Reshaping an antibody Fv against a helix-turn-helix protein

The starting design is an antibody Fv that sits against a loop and the neighboring helices of a helix-turn-helix domain-containing protein from Hyphomicrobiales.

Target: METIKEWRTAKGYSLDEAGALIGISGVQWHRYETGARKVSALKVMQMEALTGISCRDLRPDMFASLCKKDCAA

Starting design: VH: EVQLVESGGGLVQPGGSLRLSCAASEFTISDYVMSWVRQAPGKGLEWVSVIYQSGKTAYADSVKGRFTISRDNSKNTLYLQMNSLRAEDTGVYYCARDKNDAFDYWGQGTLVTVSS VL: DIQMTQSPSSLSASVGDRVTITCQASQDIDEDLNWYQQKPGKAPKLLIFDATSLQTGVPSRFSASGSGTDFTFTISSLQPEDIATYYCHQTISLPLTFGQGTRLEIK

Predicted structure:
């Protein structure tokens, strides 16, 4: 499983460049990488679309039980 | 200027159905996370449903299985199909645009009254 | 579900007063908290987002602070046009939830 940090570094983005892709500061992106802040309910799908990291891995507390029956489009 | 205009509210008996519309102007609805929020008379705000840019949706437990959020991107319009309506669904329904985790624009609201 | 509890539920204050409203989350919501103003018969209006950030066009007498579970909203000098109900709103988790509201009146 790729982490947010591993995704960013594999792409060659700085913290500021990665943050700009979803409209946040590099400081805020760093907090997502370290777990100091959770990805919000309204940004989690944007983050999944951007990074390919599953919403279940980004927010297991919110999505772990949603896989088969709640992940339909 | 950005505008959201709801319509489709009215008086309906319990068990009935209504479809609410929210026409958006000056922005593309599919570029934003969009929500429905309702307010019973004299009461506070209650989140109802969300549709994400991807088209994925989520619902408050009180409406799951009865309400369906959708959009028509060619008409730049958000919808809420409400089935099996109950008295507790009575209220003003707002559509709201999310930007940076906050509802920065709201429509004027449309009143839904569910009464025998 | 994350419950948001506002205090007080209502208050009456004079023009020029400093007004403080608090909002408590039932669990840690980081800084994912907003404040809205709703005047009678109107849609809510966003005042504060991300716990402390003032929305464009909102007067500087409005401010807010907090993180985690305890949040404060302040009007430094109450004006007649600030009569409204104020709501806090968390966006960290579904379902999105609002506080029950604080009704502010002029004495």
């Amino acid at each position: 499983m790729e982490t947010i940090k591993e995704w960013r570094t594999a792409k060659g983005y700085s913290l500021d460049e990665a943050g700009a892709l979803i409209g946040i500061s590099g400081v805020q992106w760093h907090r997502y990488e370290t777990g100091a802040r959770k990805v919000s309910a309204l940004k989690v799908m944007q983050m999944e679309a951007l990074t390919g990291i599953s919403c279940r891995d980004l927010r297991p507390d919110m999505f772990a039980s949603l896989c088969k029956k709640d992940c339909a489009a | 200027e950005v505008q959201l205009v709801e319509s489709g509210g009215g008086l309906v008996q319990p068990g009935g159905s209504l479809r609410l519309s929210c026409a958006a102007s000056e922005f593309t609805i599919s570029d934003y996370v969009m929500s429905w929020v309702r307010q019973a008379p004299g009461k506070g705000l209650e989140w109802v449903s969300v549709i994400y840019q991807s088209g994925k949706t989520a619902y408050a437990d009180s409406v799951k299985g009865r309400f369906t959020i959708s959009r028509d991107n060619s008409k730049n319009t958000l919808y809420l199909q409400m089935n099996s309506l109950r008295a507790e669904d009575t209220g003003v329904y707002y559509c709201a645009r999310d930007k940076n985790d906050a509802f920065d624009y709201w429509g004027q609201g449309t009143l839904v009254t569910v009464s025998s | 579900d994350i419950q948001m509890t506002q205090s007080p539920s209502s208050l009456s204050a004079s023009v020029g007063d400093r007004v403080t409203i608090t909002c408590q989350a039932s669990q840690d919501i980081d800084e994912d908290l907003n404040w809205y103003q709703q005047k009678p018969g109107k849609a809510p209006k966003l005042l504060i987002f991300d716990a402390t950030s003032l929305q464009t066009g909102v007067p500087s007498r409005f401010s807010a602070s907090g993180s985690g579970t305890d949040f404060t909203f302040t009007i430094s000098s109450l004006q007649p046009e600030d009569i409204a109900t104020y709501y806090c709103h968390q966006t960290i988790s579904l379902p999105l939830t609002f506080g029950q509201g604080t009704r502010l009146e002029i004495k």

Numbering runs sequentially along each chain, and residues marked heavy or light belong to the antibody. Light D30, E31, D32 and D50 form an acidic patch around target R37. Light CDR-L3 follows the target loop, with backbone hydrogen bonds to A41, and also reaches R59. Heavy Y52 lies against target L42 and M45, while heavy D101 hydrogen-bonds to S40. All structures and outcomes here come from computation, not from experiment.

1. How does binding shift, if at all, with D to Y at light position 32? Prediction: it shifts upward. The aspartate in CDR-L1 offers only a salt bridge to target R37. Tyrosine keeps a hydrogen bond to R37, lies against R37, K38 and S40, and hydrogen-bonds to the backbone of K38 and S40. This broader fit to the loop probably outweighs the lost charge pair. The swap is carried forward.

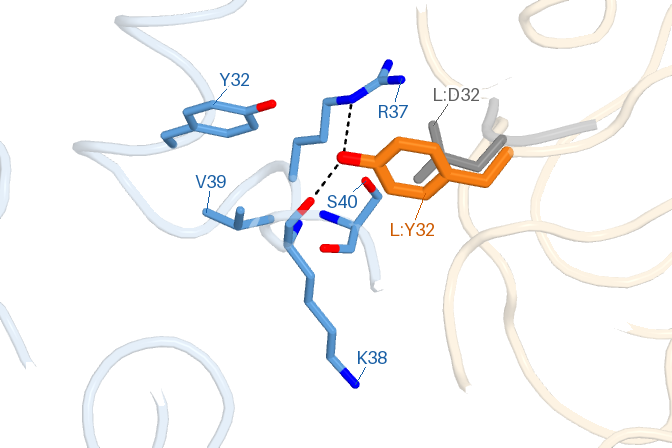
D to Y at light position 32, with the old side chain in gray, the new one in orange and target residues, including R37, K38 and S40, in blue. Dashes in these pictures mark polar contacts in a single prediction; the discussion ignores those that don't recur across predictions.

2. Is the variant with I to V at light position 92 a stronger or weaker binder than the best design so far? Prediction: neither, it is about on par. Both CDR-L3 residues touch target K38 and use their backbone to hydrogen-bond with A41 and R59. Trimming a methyl group preserves all of this, which may be why it matters so little. Isoleucine stays.

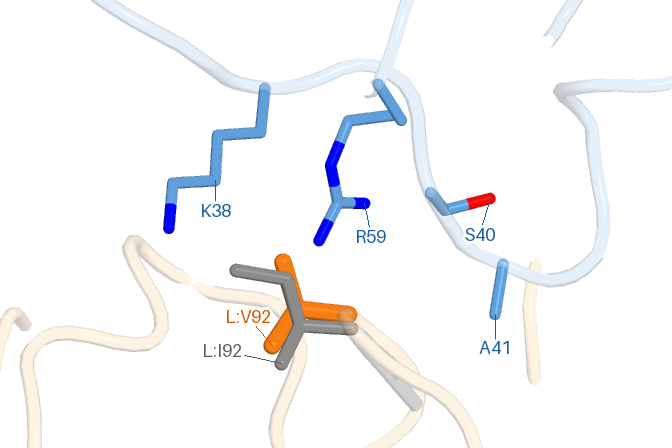
I to V at light position 92, near target K38, A41 and R59.

3. Would you expect K to S at heavy position 56 to loosen the hold on the target? Prediction: no, the hold is about the same. In this model the CDR-H2 lysine only grazes target M45, E48, C71 and A73, and serine just brushes M45 and A72. There seems to be little to lose, and lysine remains.

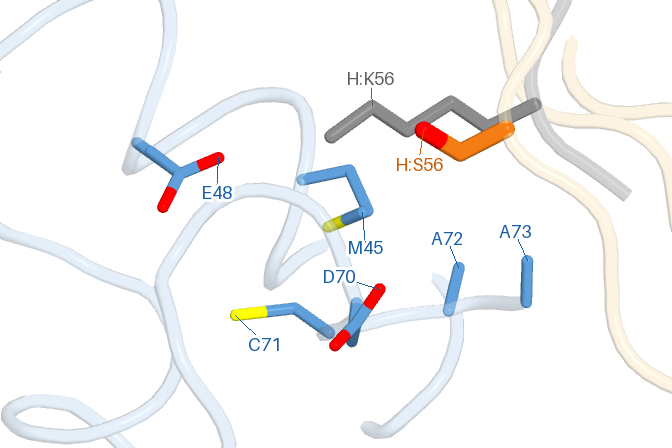
K to S at heavy position 56, near target M45, E48 and C71 to A73.

4. Is binding gained or reduced with D to N at light position 50? Prediction: neither, it is essentially unchanged. The salt bridge from this CDR-L2 residue to target R37 becomes a hydrogen bond, and light E31 also loses its salt bridge to R37. A neutral polar partner apparently serves the arginine about as well. Aspartate is retained.

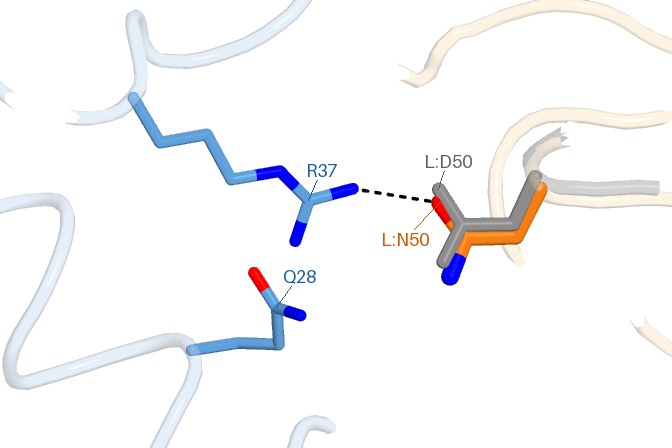
D to N at light position 50, with target Q28 and R37.

5. Which way, if any, does binding move with S to V at light position 93? Prediction: it moves sharply downward. The CDR-L3 serine hydrogen-bonds to target R59 and touches M62. Valine keeps the M62 contact but has no hydroxyl for R59, the likely cause of the drop. A new contact between light L94 and target L66 does not compensate, so serine stays.

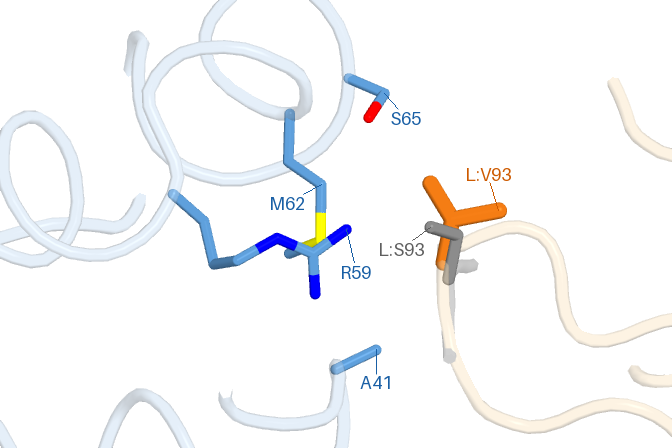
S to V at light position 93, near target R59 and M62.

6. Does E to N at light position 31 make a stronger or weaker binder than the best design so far? Prediction: neither, the two are roughly level. The CDR-L1 glutamate forms salt bridges with target R31 and R37, whereas asparagine only hydrogen-bonds to R37. These charge pairs may be worth little overall, since charged groups must give up favorable contact with water to form them. Glutamate is kept.

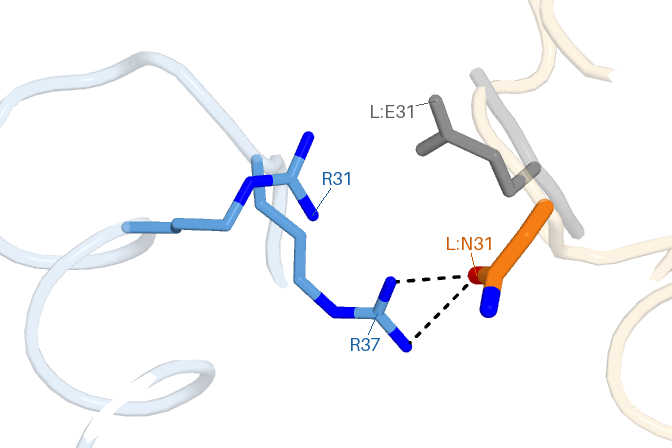
E to N at light position 31, with target R31 and R37.

7. Should Y to F at light position 32 loosen the antibody's hold? Prediction: yes, it loosens greatly. Phenylalanine still rests against target R37 and S40, but loses the contact with K38 and the hydrogen bonds to R37 and the loop backbone. The two side chains differ only by a hydroxyl, which points to that group as the anchor for the ring. Tyrosine stays.

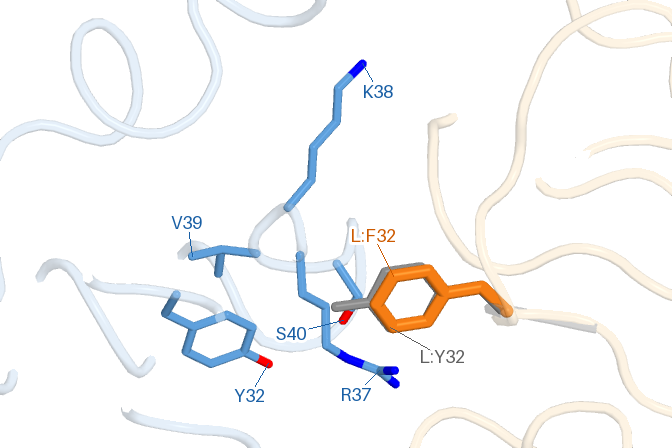
Y to F at light position 32, beside target R37, K38 and S40.

8. Is binding gained or reduced with Y to L at light position 32? Prediction: reduced. Like phenylalanine, leucine touches target R37 and S40 but makes none of tyrosine's hydrogen bonds. Nonpolar bulk alone seems a poor match for this polar stretch of loop, though the contacts do not explain why leucine costs less than phenylalanine. The swap is dropped.

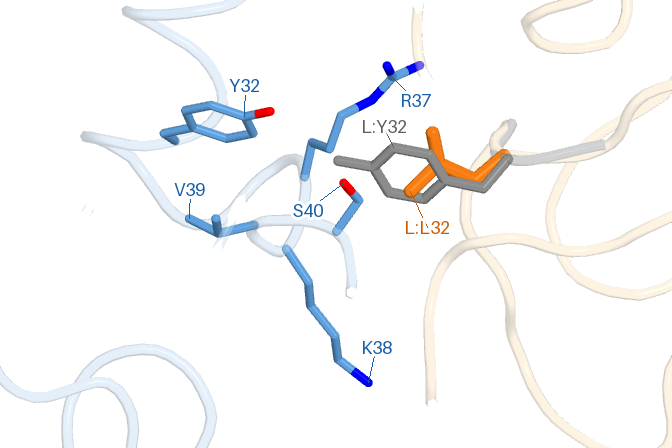
Y to L at light position 32, beside target R37, K38 and S40.

9. How does binding shift, if at all, with T to R at light position 91? Prediction: it shifts far downward. The CDR-L3 threonine sits against target L42, and its backbone hydrogen-bonds with that of A41. With arginine the model finds no reliable placement, so its contacts cannot be read. A long, charged side chain plausibly does not fit beside the leucine. Threonine remains.

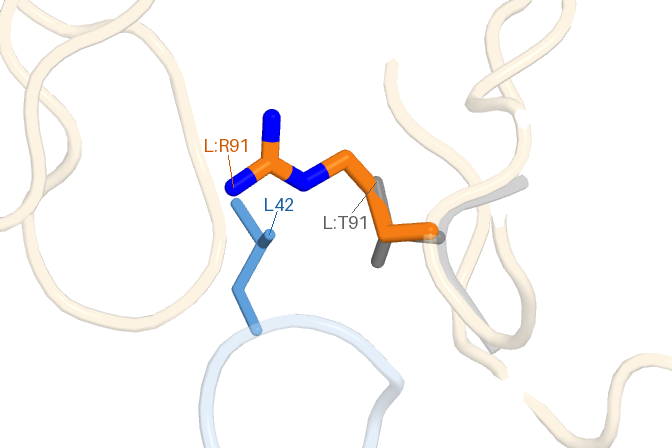
T to R at light position 91, with target L42.

10. Is the variant with D to A at heavy position 98 stronger or weaker than the best design so far? Prediction: stronger. The CDR-H3 aspartate lies against target L42, while alanine only just reaches it, so added contact does not explain the gain. One reading is that a carboxylate is costly to bury beside a hydrophobic side chain, and alanine removes that cost. This swap joins light Y32 in the best design so far.

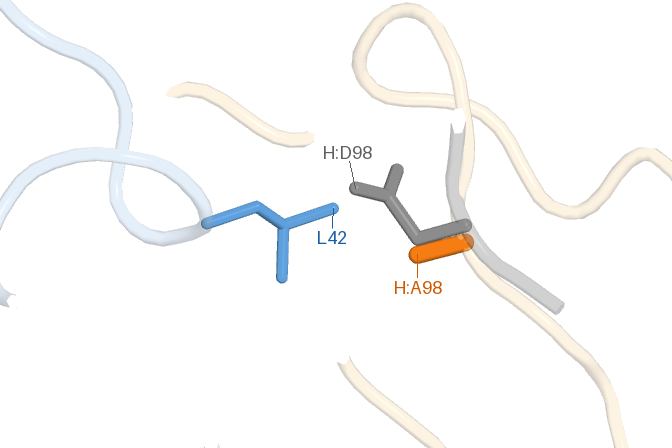
D to A at heavy position 98, with target L42.

11. Would you expect Y to V at heavy position 52 to loosen the hold? Prediction: yes, it loosens. The CDR-H2 tyrosine covers target L42 and M45 and hydrogen-bonds to the backbone of A41. Valine touches M45 and Q46, giving up L42 and that bond. Nearby, heavy V50, Q53 and A58 pick up contacts, but heavy K56 leaves M45, heavy D101 loses a salt bridge to K43, and light D30 loses its bond to the K38 backbone. Tyrosine's reach seems to help seat the whole interface, and it stays.

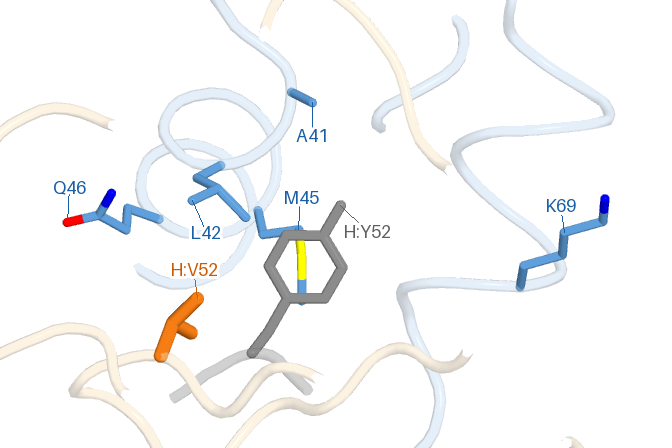
Y to V at heavy position 52, near target A41, L42, M45 and Q46.

12. Is binding gained or reduced with Q to T at heavy position 53? Prediction: neither, it holds about steady. The CDR-H2 glutamine merely skims target Q46, and threonine makes no lasting contact. Elsewhere, light D30 takes over the salt bridges to target R31 and R37 from light E31 and lets go of the K38 backbone. Position 53 appears peripheral, and glutamine is retained.

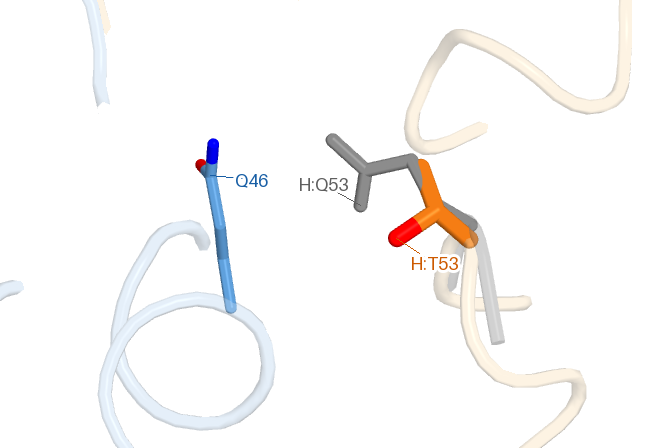
Q to T at heavy position 53, with target Q46.

13. Does binding shift with S to E at light position 93? Prediction: it shifts downward. Glutamate might seem a natural partner for target R59, but it loses serine's hydrogen bond there, touches M62 and brings its negative charge close to D61. Salt bridges to target K43 and R37 and a bond to the K38 backbone also disappear elsewhere. As with valine, losing the R59 bond probably matters, here with repulsion from D61 as well. Serine stays.

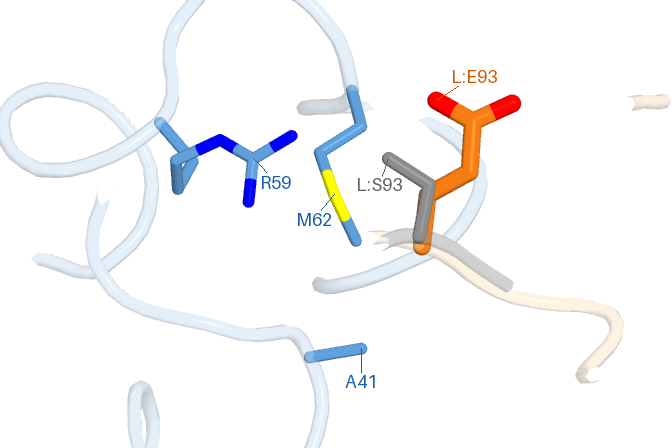
S to E at light position 93, near target R59 and M62.

14. Does D to Q at light position 30 give a stronger or weaker binder than the best design so far? Prediction: a stronger one. The CDR-L1 aspartate hydrogen-bonds to the backbone of target K38. Glutamine keeps that bond, adds one to the backbone of A36 and lies along R37 and K38. Its extra length and its amide, which can both donate and accept hydrogen bonds, probably suit the exposed backbone. The swap is carried forward with light Y32 and heavy A98.

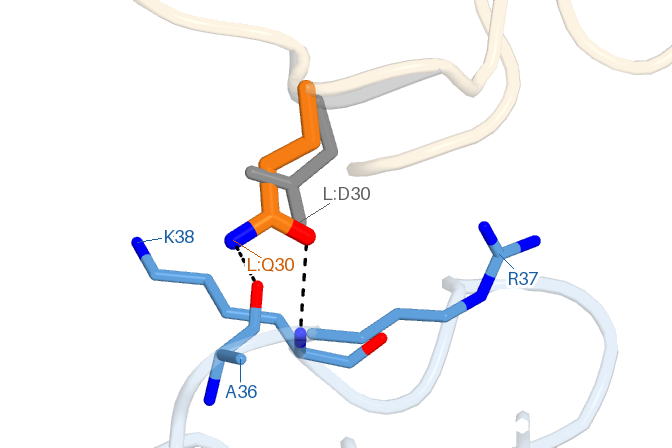
D to Q at light position 30, beside target A36, R37 and K38.

15. Should K to N at heavy position 56 loosen the hold? Prediction: no, it is much the same. In the best design so far, the lysine forms a salt bridge with target E48, and asparagine trades this for contact with M45. Given the earlier serine result, neither interaction looks essential. Lysine remains.

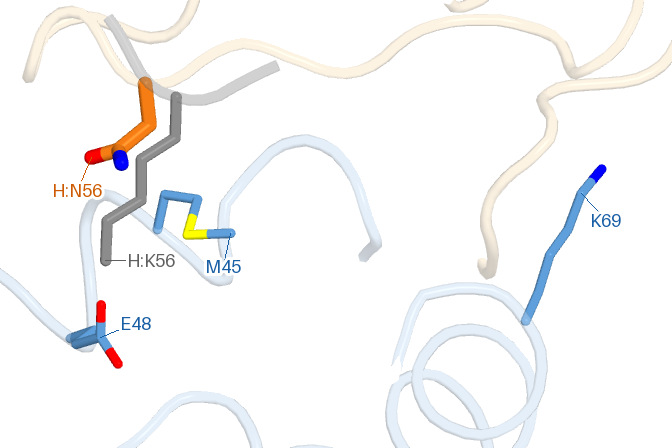
K to N at heavy position 56, near target M45 and E48.

16. Is binding gained or reduced with K to Y at heavy position 56? Prediction: neither, it is about unchanged. Tyrosine also exchanges the salt bridge to target E48 for contact with M45, while heavy D101 comes to rest against K43. Small, polar and aromatic replacements all fare alike, suggesting a tolerant edge of the interface. Lysine is kept.

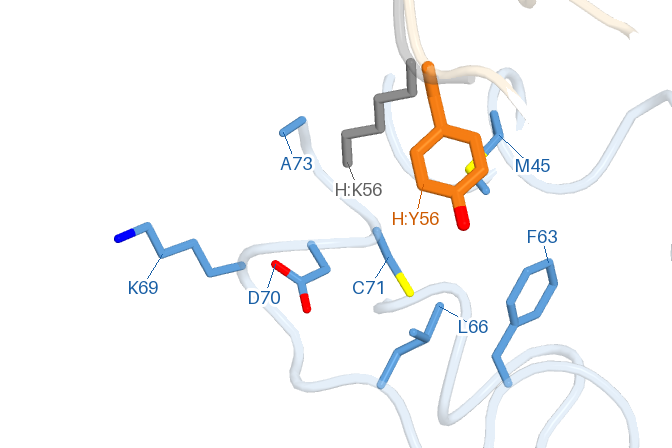
K to Y at heavy position 56, near target M45, F63 and L66.

17. How does binding shift, if at all, with Y to S at light position 32? Prediction: it shifts steeply downward. Serine still hydrogen-bonds to target R37, but loses the ring's contact with R37, K38 and S40 and the bond to the K38 backbone. Light Q30 also loses its side-on contact with K38. Together with the phenylalanine and leucine results, this suggests that the site needs a hydroxyl held out on a ring. Tyrosine stays.

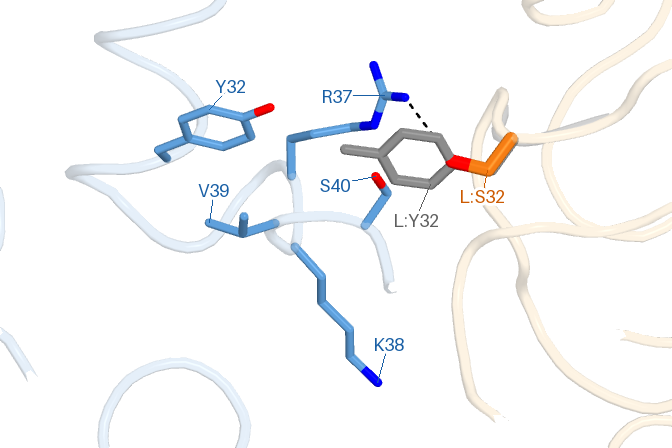
Y to S at light position 32, beside target R37, K38 and S40.

The best design overall is the variant from paragraph 14, carrying D to Y at light position 32, D to A at heavy position 98 and D to Q at light position 30. It is predicted to bind far better than the starting design, and its interface is modelled with confidence.

Final design: VH: EVQLVESGGGLVQPGGSLRLSCAASEFTISDYVMSWVRQAPGKGLEWVSVIYQSGKTAYADSVKGRFTISRDNSKNTLYLQMNSLRAEDTGVYYCARAKNDAFDYWGQGTLVTVSS VL: DIQMTQSPSSLSASVGDRVTITCQASQDIQEYLNWYQQKPGKAPKLLIFDATSLQTGVPSRFSASGSGTDFTFTISSLQPEDIATYYCHQTISLPLTFGQGTRLEIK

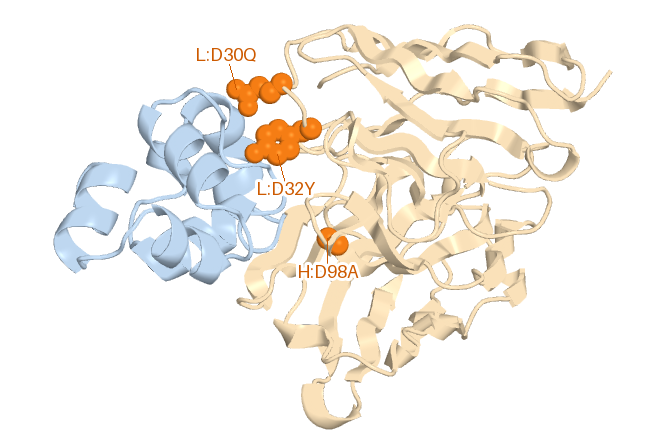
The whole final complex, with the target in pale blue, the antibody in pale orange and the side chains that differ from the start as orange spheres.

What does this target want from a binder? The predictions favor a close fit to its loop from A36 to L42, with hydrogen bonds to the backbone. Light position 32 does best with tyrosine, apparently for both ring and hydroxyl, and light position 30 prefers glutamine to aspartate. In CDR-L3, the models favor the compact threonine at 91, isoleucine or valine at 92, and serine at 93 to meet target R59. Around target L42 and M45, they favor tyrosine at heavy 52 and a small, uncharged alanine at heavy 98.

Salt bridges appear less important: light 31 and 50 each accept asparagine, and heavy 53 and 56 tolerate the swaps tried. The predictions argue against acid at heavy 98 or light 93, arginine at light 91, valine at heavy 52 or light 93, and any swap that strips light Y32 of its ring or its hydroxyl.